Substitutions in a minibinder against a Gemmata SMI1/KNR4 family protein

The target is an SMI1/KNR4 family protein from Gemmata, or possibly one domain of it. Its site is mostly helical, mixing aliphatic and aromatic surface with histidines and charged side chains.

Target sequence: MTEADWLLCNDPLTLFAYLGIIRDRKARLFGVACVRRVMACLLDERSRRAVEISERFADKRASRRILAAARREAYSAFRAADQIAAHASVVALNASARGSEAHTLTVGTAGCAVSLITHLQGDDVGLAERQAHVNLLRDVFGNPFRPVTFSPSWRTSTAVTLAAQMYESRDFGAMPILADALQDAGCDSADVLDHCRGPGPHVRGCWVVDLVLGKE

Starting binder, 66 residues: MTMKEVIRKFIKKDDYIYEHKFLMYLLEKSRKNKKDLTFDDYEKIMKKYNKIYKEVKKELKEEAKQ

A model of the two together, with the target as the first chain:
Amino acid sequence: MTEADWLLCNDPLTLFAYLGIIRDRKARLFGVACVRRVMACLLDERSRRAVEISERFADKRASRRILAAARREAYSAFRAADQIAAHASVVALNASARGSEAHTLTVGTAGCAVSLITHLQGDDVGLAERQAHVNLLRDVFGNPFRPVTFSPSWRTSTAVTLAAQMYESRDFGAMPILADALQDAGCDSADVLDHCRGPGPHVRGCWVVDLVLGKE
Amino acid sequence: MTMKEVIRKFIKKDDYIYEHKFLMYLLEKSRKNKKDLTFDDYEKIMKKYNKIYKEVKKELKEEAKQ
Repeated sequence: MTEADWLLCNDPLTLFAYLGIIRDRKARLFGVACVRRVMACLLDERSRRAVEISERFADKRASRRILAAARREAYSAFRAADQIAAHASVVALNASARGSEAHTLTVGTAGCAVSLITHLQGDDVGLAERQAHVNLLRDVFGNPFRPVTFSPSWRTSTAVTLAAQMYESRDFGAMPILADALQDAGCDSADVLDHCRGPGPHVRGCWVVDLVLGKE
Repeated sequence: MTMKEVIRKFIKKDDYIYEHKFLMYLLEKSRKNKKDLTFDDYEKIMKKYNKIYKEVKKELKEEAKQ
């Protein structure tokens, strides 16, 4: 695969195959981001809670035991559900998978979510959801053909405060302002600045926000 | 068909929607064969699925080199 192939690819499975080994935190946050796009379809609170706990687990704000308990409750939701609600519970179970199950967290979650939306809203909506997953993948994992050396001097208090506020609120509307802060700090990376100023999306796990916050 | 044979078929299709359909099929097949599929049973199924998936991906990569 060339960089041109990477930039033109619209298939999450092909892109994940190229990425190879993915750390649990990044895999988990990608899966959670996919589910947040369809959270309205997860009607059972136990399924929603498993997704929220999985997101906290990614940042070490929930224990393995708390994650396992939340998964057990989401499994009870699956068992109690009809076919559509059972499908939605499996989306949540995939997004809250145990550590070391990066395939389930990424491809399993994304595929399950697209299949749910396709069933509920038709093939055209399912195809659009697939593209949305590609856009999320690019936000979380960046471009593996263009590695970035992030200078510690770009981590000013302004940049860190902006990144932390966006991360905690999940409101990334200030990404262009983060670009300005990084540029003022001496950042001359077009890849960093263009990502922040681009159309997005941006989520928890965004590769630029993670570099500013020192997350992996 | 075995779990491995089904996983090989879906990976060769290169479509992650089919991978999800396989997972749902596996869970429904297990429900038909057992009256009460416990959480521990589900966890075992998911471990087996992830293990076999990794094995098949490795095998398909080796076959592509030939």

All structures and effects on binding here are computed estimates, and none has been tested experimentally. Each variant is built on and compared with the parent sequence, the best design so far, and its substitutions carry forward only if it becomes the new parent.

Given L23A/K35I/N50L, the binder is predicted to bind better, and this variant becomes the parent sequence. Binder Leu50 trades the asparagine's hydrogen bond to target Thr104 for packing against His103. Binder Ala23 still meets target Val90, Ile35 grazes target Arg79, and Tyr16 and His20 gain hydrogen bonds to the target. The fit may improve broadly, but no single substitution can be credited.

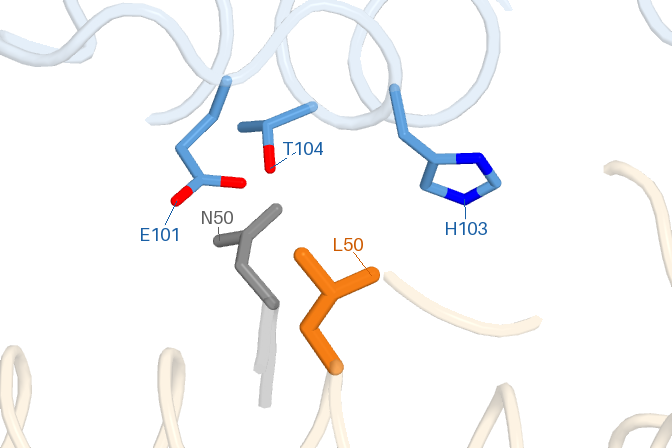
N50L, with the old side chain in gray, the new in orange, and target Glu101, His103 and Thr104 in blue. Only one of the repeated predictions is pictured each time, with dashes for its possible hydrogen bonds; some don't hold up in repeat predictions, and the text doesn't count them.

With I17T/M24S/D40W, predicted binding deteriorates sharply, and no reliable complex emerges. In the parent, Ile17 lies against target Val114 and Ser115, Met24 covers target Ala86, His87 and Val90, and Asp40 pairs with target Arg72. Small hydroxyl side chains probably cannot replace that packing, and tryptophan cannot form the salt bridge.

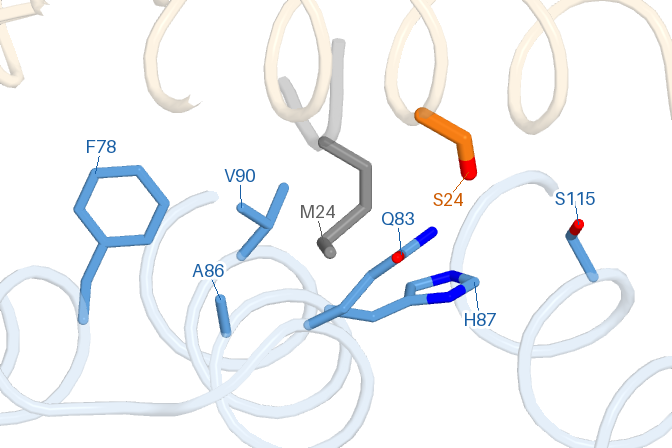
M24S near target Ala86, His87 and Val90.

The model suggests that H20Y/D36Y/Y42W hinders recognition of the target. Binder Tyr20 loses the histidine's hydrogen bonds to target Ser115 and the His87 backbone, while Tyr36 replaces a salt bridge to target Arg79 with packing. Binder Trp42 keeps the tyrosine's partners, so the lost polar interactions seem the likelier cost.

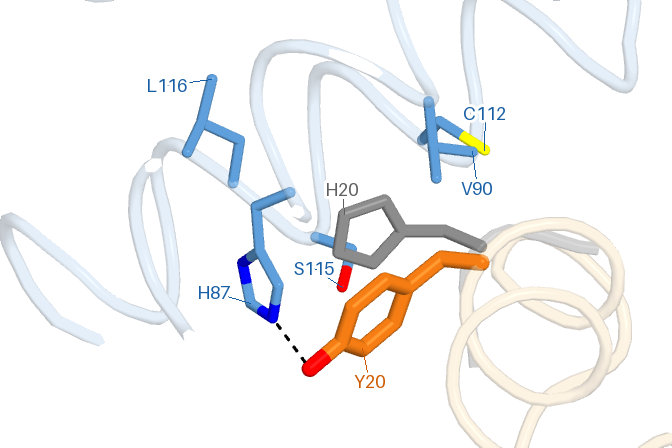
H20Y among target His87, Val90, Cys112 and Ser115.

A binder carrying A23G/L37S/Y42I is expected to bind far worse, and it cannot be placed with confidence. The parent's Tyr42 nests among target Tyr75, Phe78 and Leu93, which isoleucine may be too short to span. Glycine may also loosen the binder's second helix, and serine may disturb the loop whose backbone bonds to target Tyr75 and Arg79.

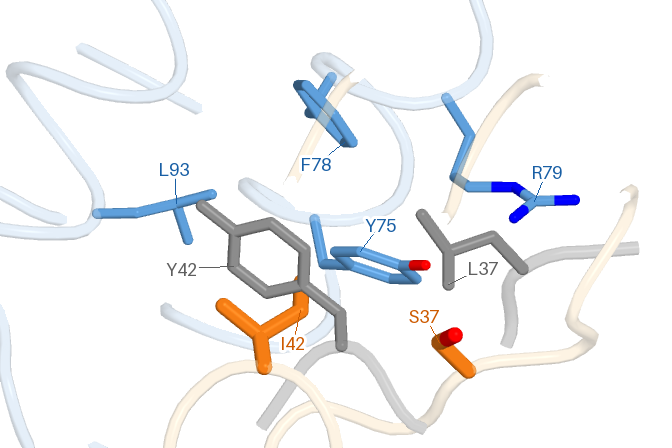
Y42I and L37S with target Tyr75, Phe78, Arg79 and Leu93.

With E19G/D36E/L50N, computed binding holds about steady. The binder gives up Glu19's hydrogen bond to target Asn94, Asp36's salt bridge to target Arg79 and Leu50's packing against target His103. The contacts do not explain why these losses cost so little.

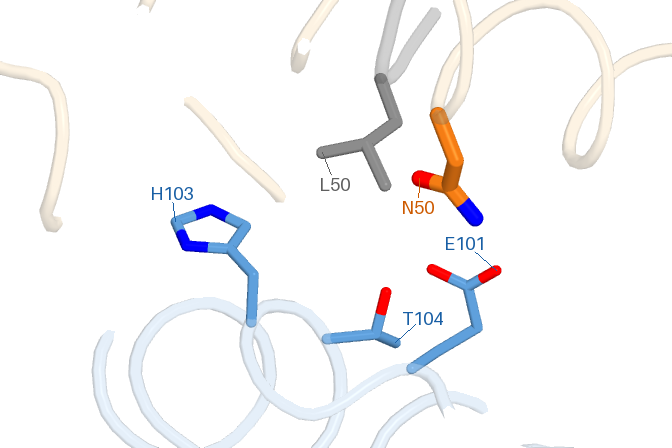
L50N beside target Glu101, His103 and Thr104.

Modeling suggests that E19R/N33K/F39M enhances recognition, making this the parent sequence. Binder Arg19 keeps the hydrogen bond to target Asn94 and adds packing against Thr104 and Gly108. Binder Met39 meets the same residues as the phenylalanine, and Lys33 has no persistent partner. Arginine's longer reach is a plausible source of the gain, though it is not tested alone.

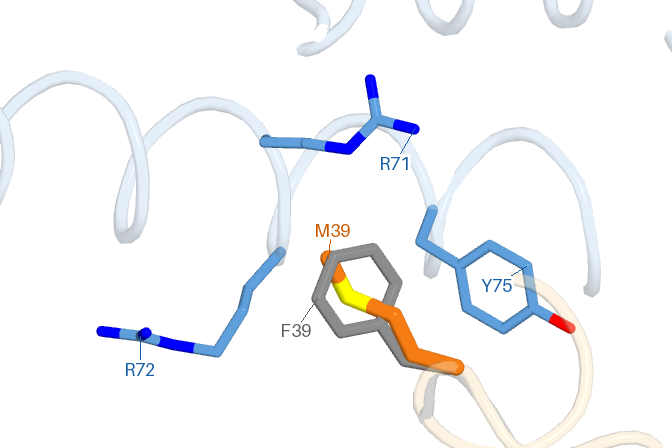
F39M against target Arg71, Arg72 and Tyr75.

If the binder is given Y16R/I17M/L27A, it is predicted to bind far worse, and no dependable pose is found. The parent's Tyr16 fills a pocket lined by target Pro12, Leu13, Val107, Ala110, Gly111, Val114 and Arg130, and hydrogen-bonds to His133. Arginine presumably suits this largely nonpolar pocket poorly, while binder Ala27 would struggle to reach target Phe78 as leucine does.

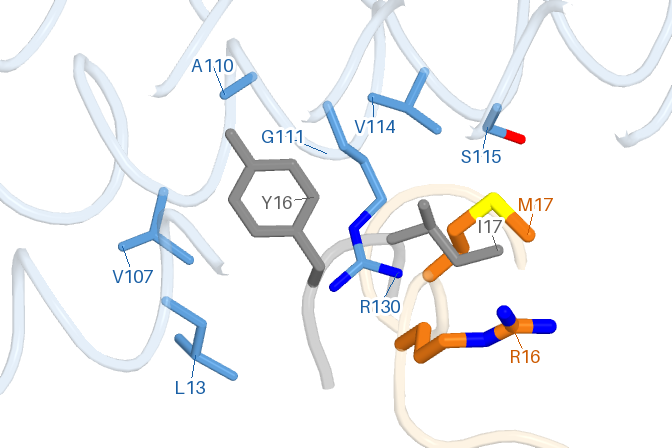
Y16R and I17M with target Leu13, Val114, Ser115 and Arg130.

D15P/D36K/Y42F leaves predicted binding about level with the parent. Binder Phe42 retains target Tyr75, Phe78 and Leu93, suggesting that the ring matters more than the hydroxyl. Binder Pro15 still rests on target Leu13. The salt bridge to target Arg79 disappears, perhaps offset by a new hydrogen bond from binder Ser30.

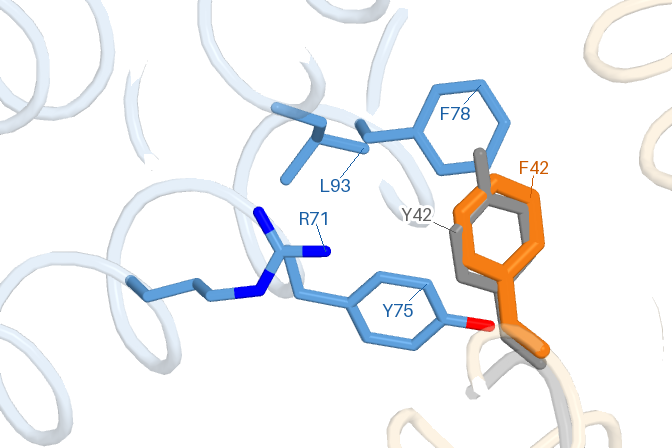
Y42F among target Tyr75, Phe78 and Leu93.

The model indicates that Y16L/T38S/M39W severely hinders recognition. Binder Leu16 loses target Pro12, Val107 and Ala110 and the hydrogen bond to His133, so hydrophobicity alone seems insufficient in this pocket. Binder Ser38 also loses a backbone hydrogen bond to target Tyr75, whereas Trp39 keeps the methionine's neighbors.

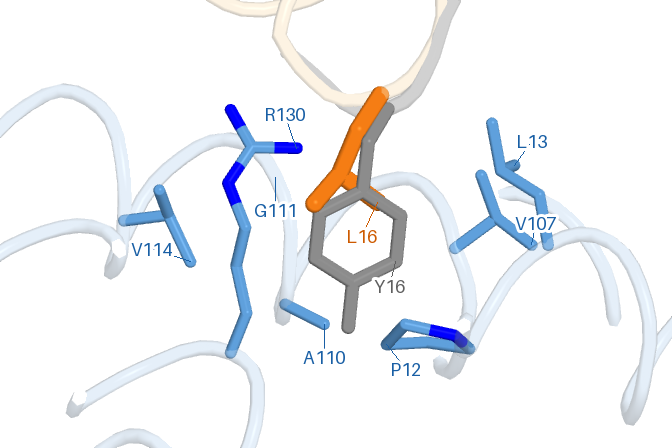
Y16L with target Pro12, Leu13, Val107, Val114 and Arg130.

Given K21L/L37E/Y42R, the binder is expected to bind much worse, with no trustworthy placement. The parent's Lys21 only brushes target Ser115, so suspicion falls on the other substitutions. Binder Arg42 would bring charge to the target's Tyr75, Phe78 and Leu93 patch, and Glu37 may unsettle the binder's adjoining loop.

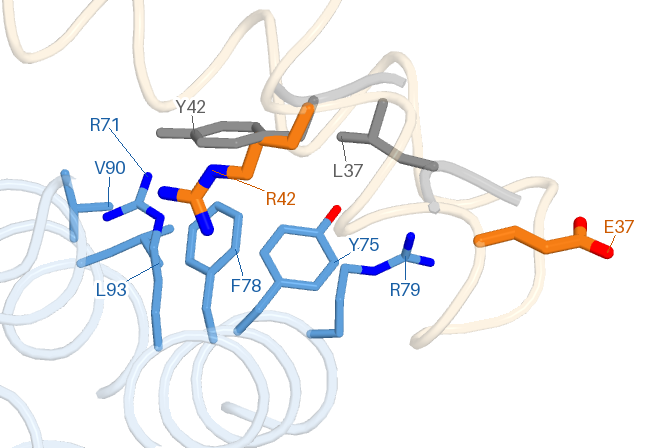
Y42R and L37E near target Tyr75, Phe78, Arg79 and Leu93, with the variant laid onto the parent's pose.

With Y16I/Y53S/K54N, modeled binding falls steeply. Binder Ile16 reaches only target Pro12 and Gly111, probably leaving the pocket underfilled. The binder also loses Tyr53's packing against target His103 and Lys54's salt bridge to target Glu101, so the penalty may be shared.

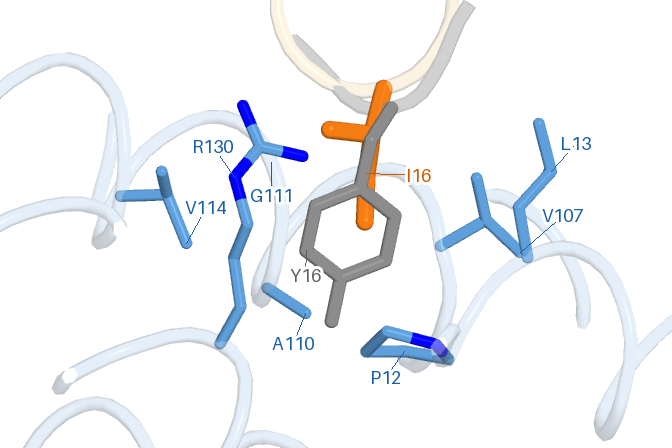
Y16I with target Pro12, Leu13, Gly111 and Val114.

The model suggests that D15P/L27K/M39F has little effect on recognition. Binder Lys27 still lies against target Phe78 and adds hydrogen bonds to the backbone of Phe78, Arg79 and Ala81. Binder Arg31 loses its bonds to that same stretch, so one donor appears to replace another. Binder positions 15 and 39 keep their partners.

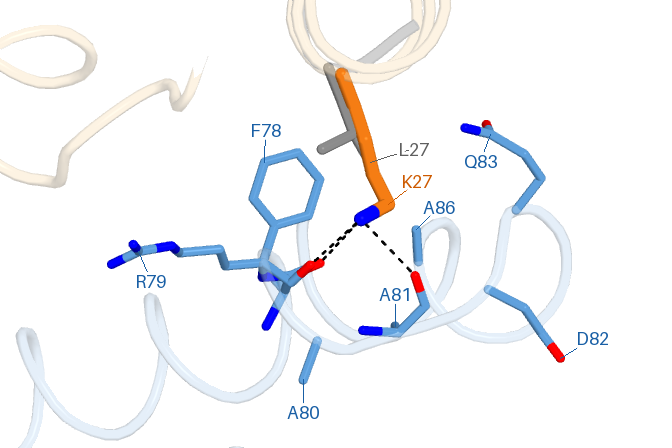
L27K beside target Phe78, Arg79, Ala81 and Ala86.

A binder with D15E/Y16R/H20F is predicted to bind far worse. Binder Arg16 abandons most of the pocket and sits against target Arg130, where like charges should repel. Binder Phe20 retains only packing against target His87, without the histidine's hydrogen bonds, while Glu15 still meets target Leu13.

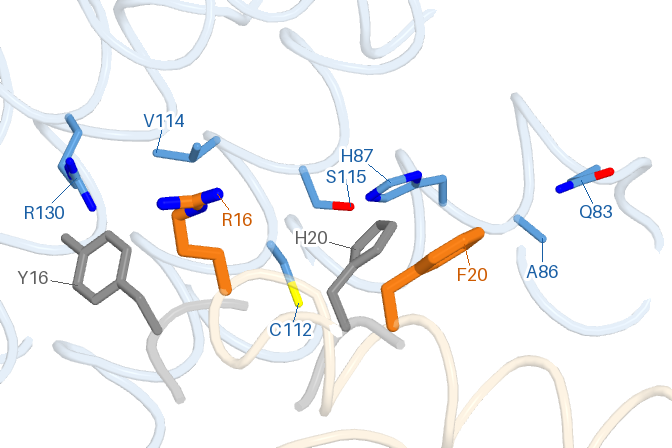
Y16R and H20F with target His87, Val114, Ser115 and Arg130.

With A23V/R31K/M39F, predicted binding is essentially unchanged. Binder Val23 reaches target Phe78 as well as Val90, but Lys31 drops the arginine's hydrogen bonds to the target backbone at Arg79 and Ala81. Binder Phe39 keeps the same neighbors, and the gains and losses may simply cancel.

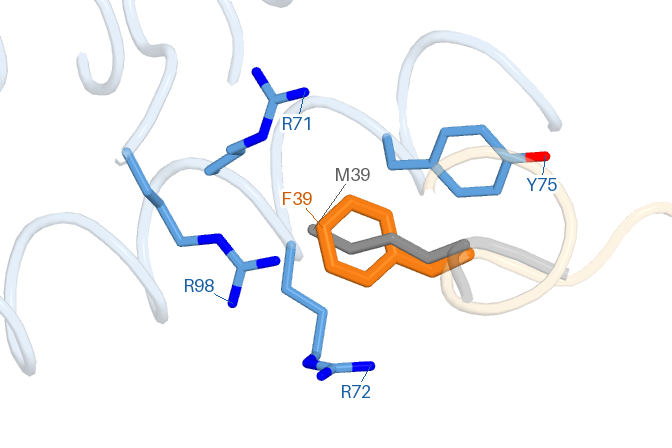
M39F near target Arg71, Arg72, Tyr75 and Arg98.

Modeling suggests that L27E/Y42M/Y53N greatly impairs recognition, leaving the complex undefined. The parent's Leu27 and Tyr42 both lean on target Phe78, and its Tyr53 on target His103. Putting a carboxylate by that phenyl ring while removing both binder aromatics probably sacrifices too much packing.

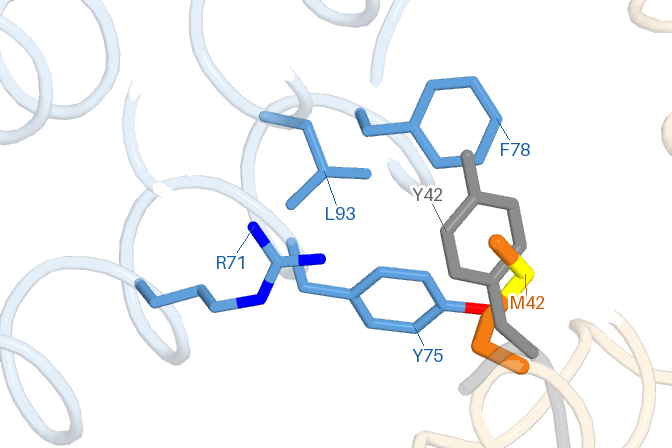
Y42M near target Tyr75, Phe78 and Leu93, with the variant laid onto the parent's pose.

Given Y18A/M39G/L50F, the binder is expected to bind better, and this becomes the parent sequence. Binder Phe50 covers target His103 as well as Glu101, where the previous parent's leucine meets only Glu101. The broader ring may outweigh the losses, although its effect is not isolated. Binder Ala18 gives up a hydrogen bond to target His103, and Gly39 leaves target Arg71 and Arg72 and merely skims Tyr75.

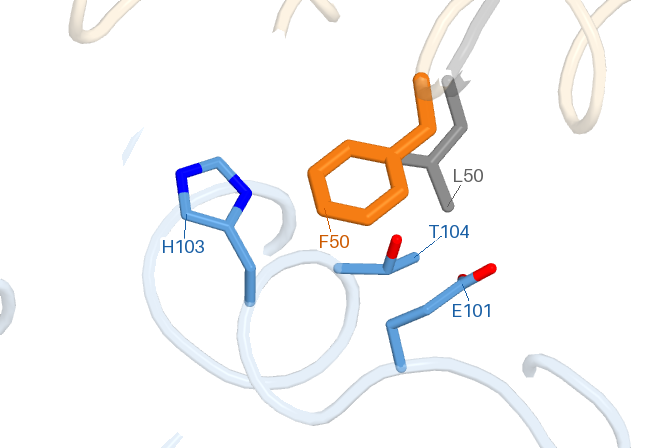
L50F beside target Glu101, His103 and Thr104.

With D15W/Y16Q/L37E, computed binding deteriorates drastically, and the binder finds no convincing position. Glutamine can hydrogen-bond but lacks the ring with which binder Tyr16 fills its pocket. Added bulk beside target Leu13 and a new charge in the binder's loop may compound the loss.

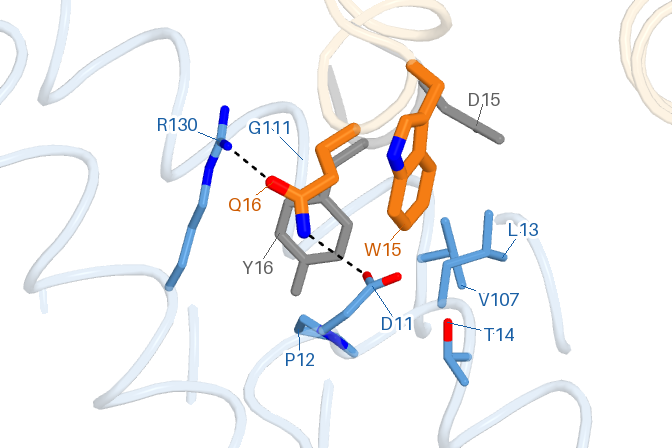
Y16Q and D15W with target Pro12, Leu13, Val107 and Arg130.

The model suggests that I17T/Y42F/F50Q strongly hinders recognition. The pose changes, binder Thr17 and Phe42 make no lasting contact, and Gln50 only grazes target His103. Since Y42F is tolerated in an earlier variant, lost packing at binder positions 17 and 50 is the more plausible cause.

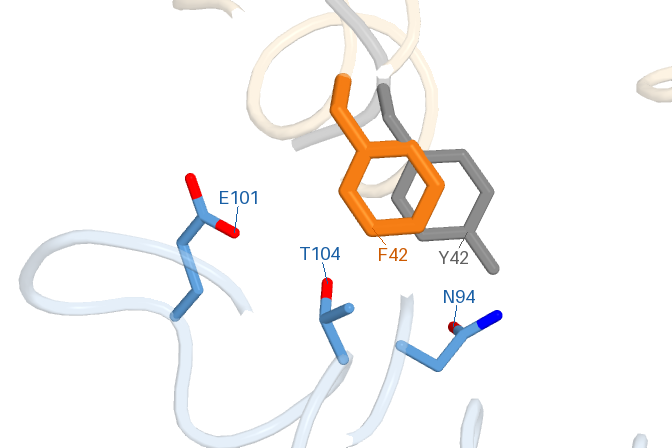
Y42F with target Asn94, Glu101 and Thr104, with the parent binder laid onto the new pose.

The best design overall is the Y18A/M39G/L50F variant. It differs from the start by Y18A/E19R/L23A/N33K/K35I/F39G/N50F and is predicted to bind far better, with a confidently modeled interface.

Its sequence: MTMKEVIRKFIKKDDYIARHKFAMYLLEKSRKKKIDLTGDDYEKIMKKYFKIYKEVKKELKEEAKQ

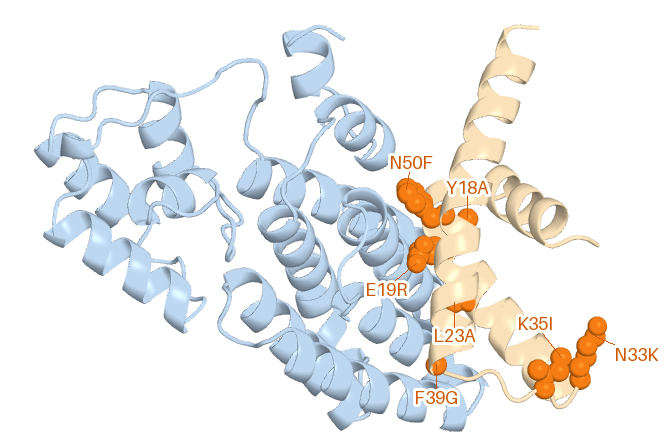
The final complex, with the target in pale blue, the binder in pale orange, and side chains that differ from the start as orange spheres.

Because every variant combines substitutions, preferences at single positions remain inferences. On the binder's second helix, the predictions favor Tyr16 in the pocket by target Pro12, Val114 and His133, Ile17 against target Val114, and compact, polar His20 between target His87 and Ser115. The best design adds a long Arg19 reaching target Asn94 and Gly108, and keeps nonpolar Met24 over target Ala86 and His87. On the third helix, the predictions favor tyrosine or phenylalanine at position 42 against target Tyr75, Phe78 and Leu93, and aromatic rings at 50 and 53 around target His103.

Binder position 39 can be large or small, 23 accepts alanine or valine, 27 accepts leucine or lysine, and the salt bridge from 36 appears dispensable. The predictions argue against replacing binder Tyr16 or Ile17, putting a larger ring at 20, making Leu37 polar, or removing the ring at 42.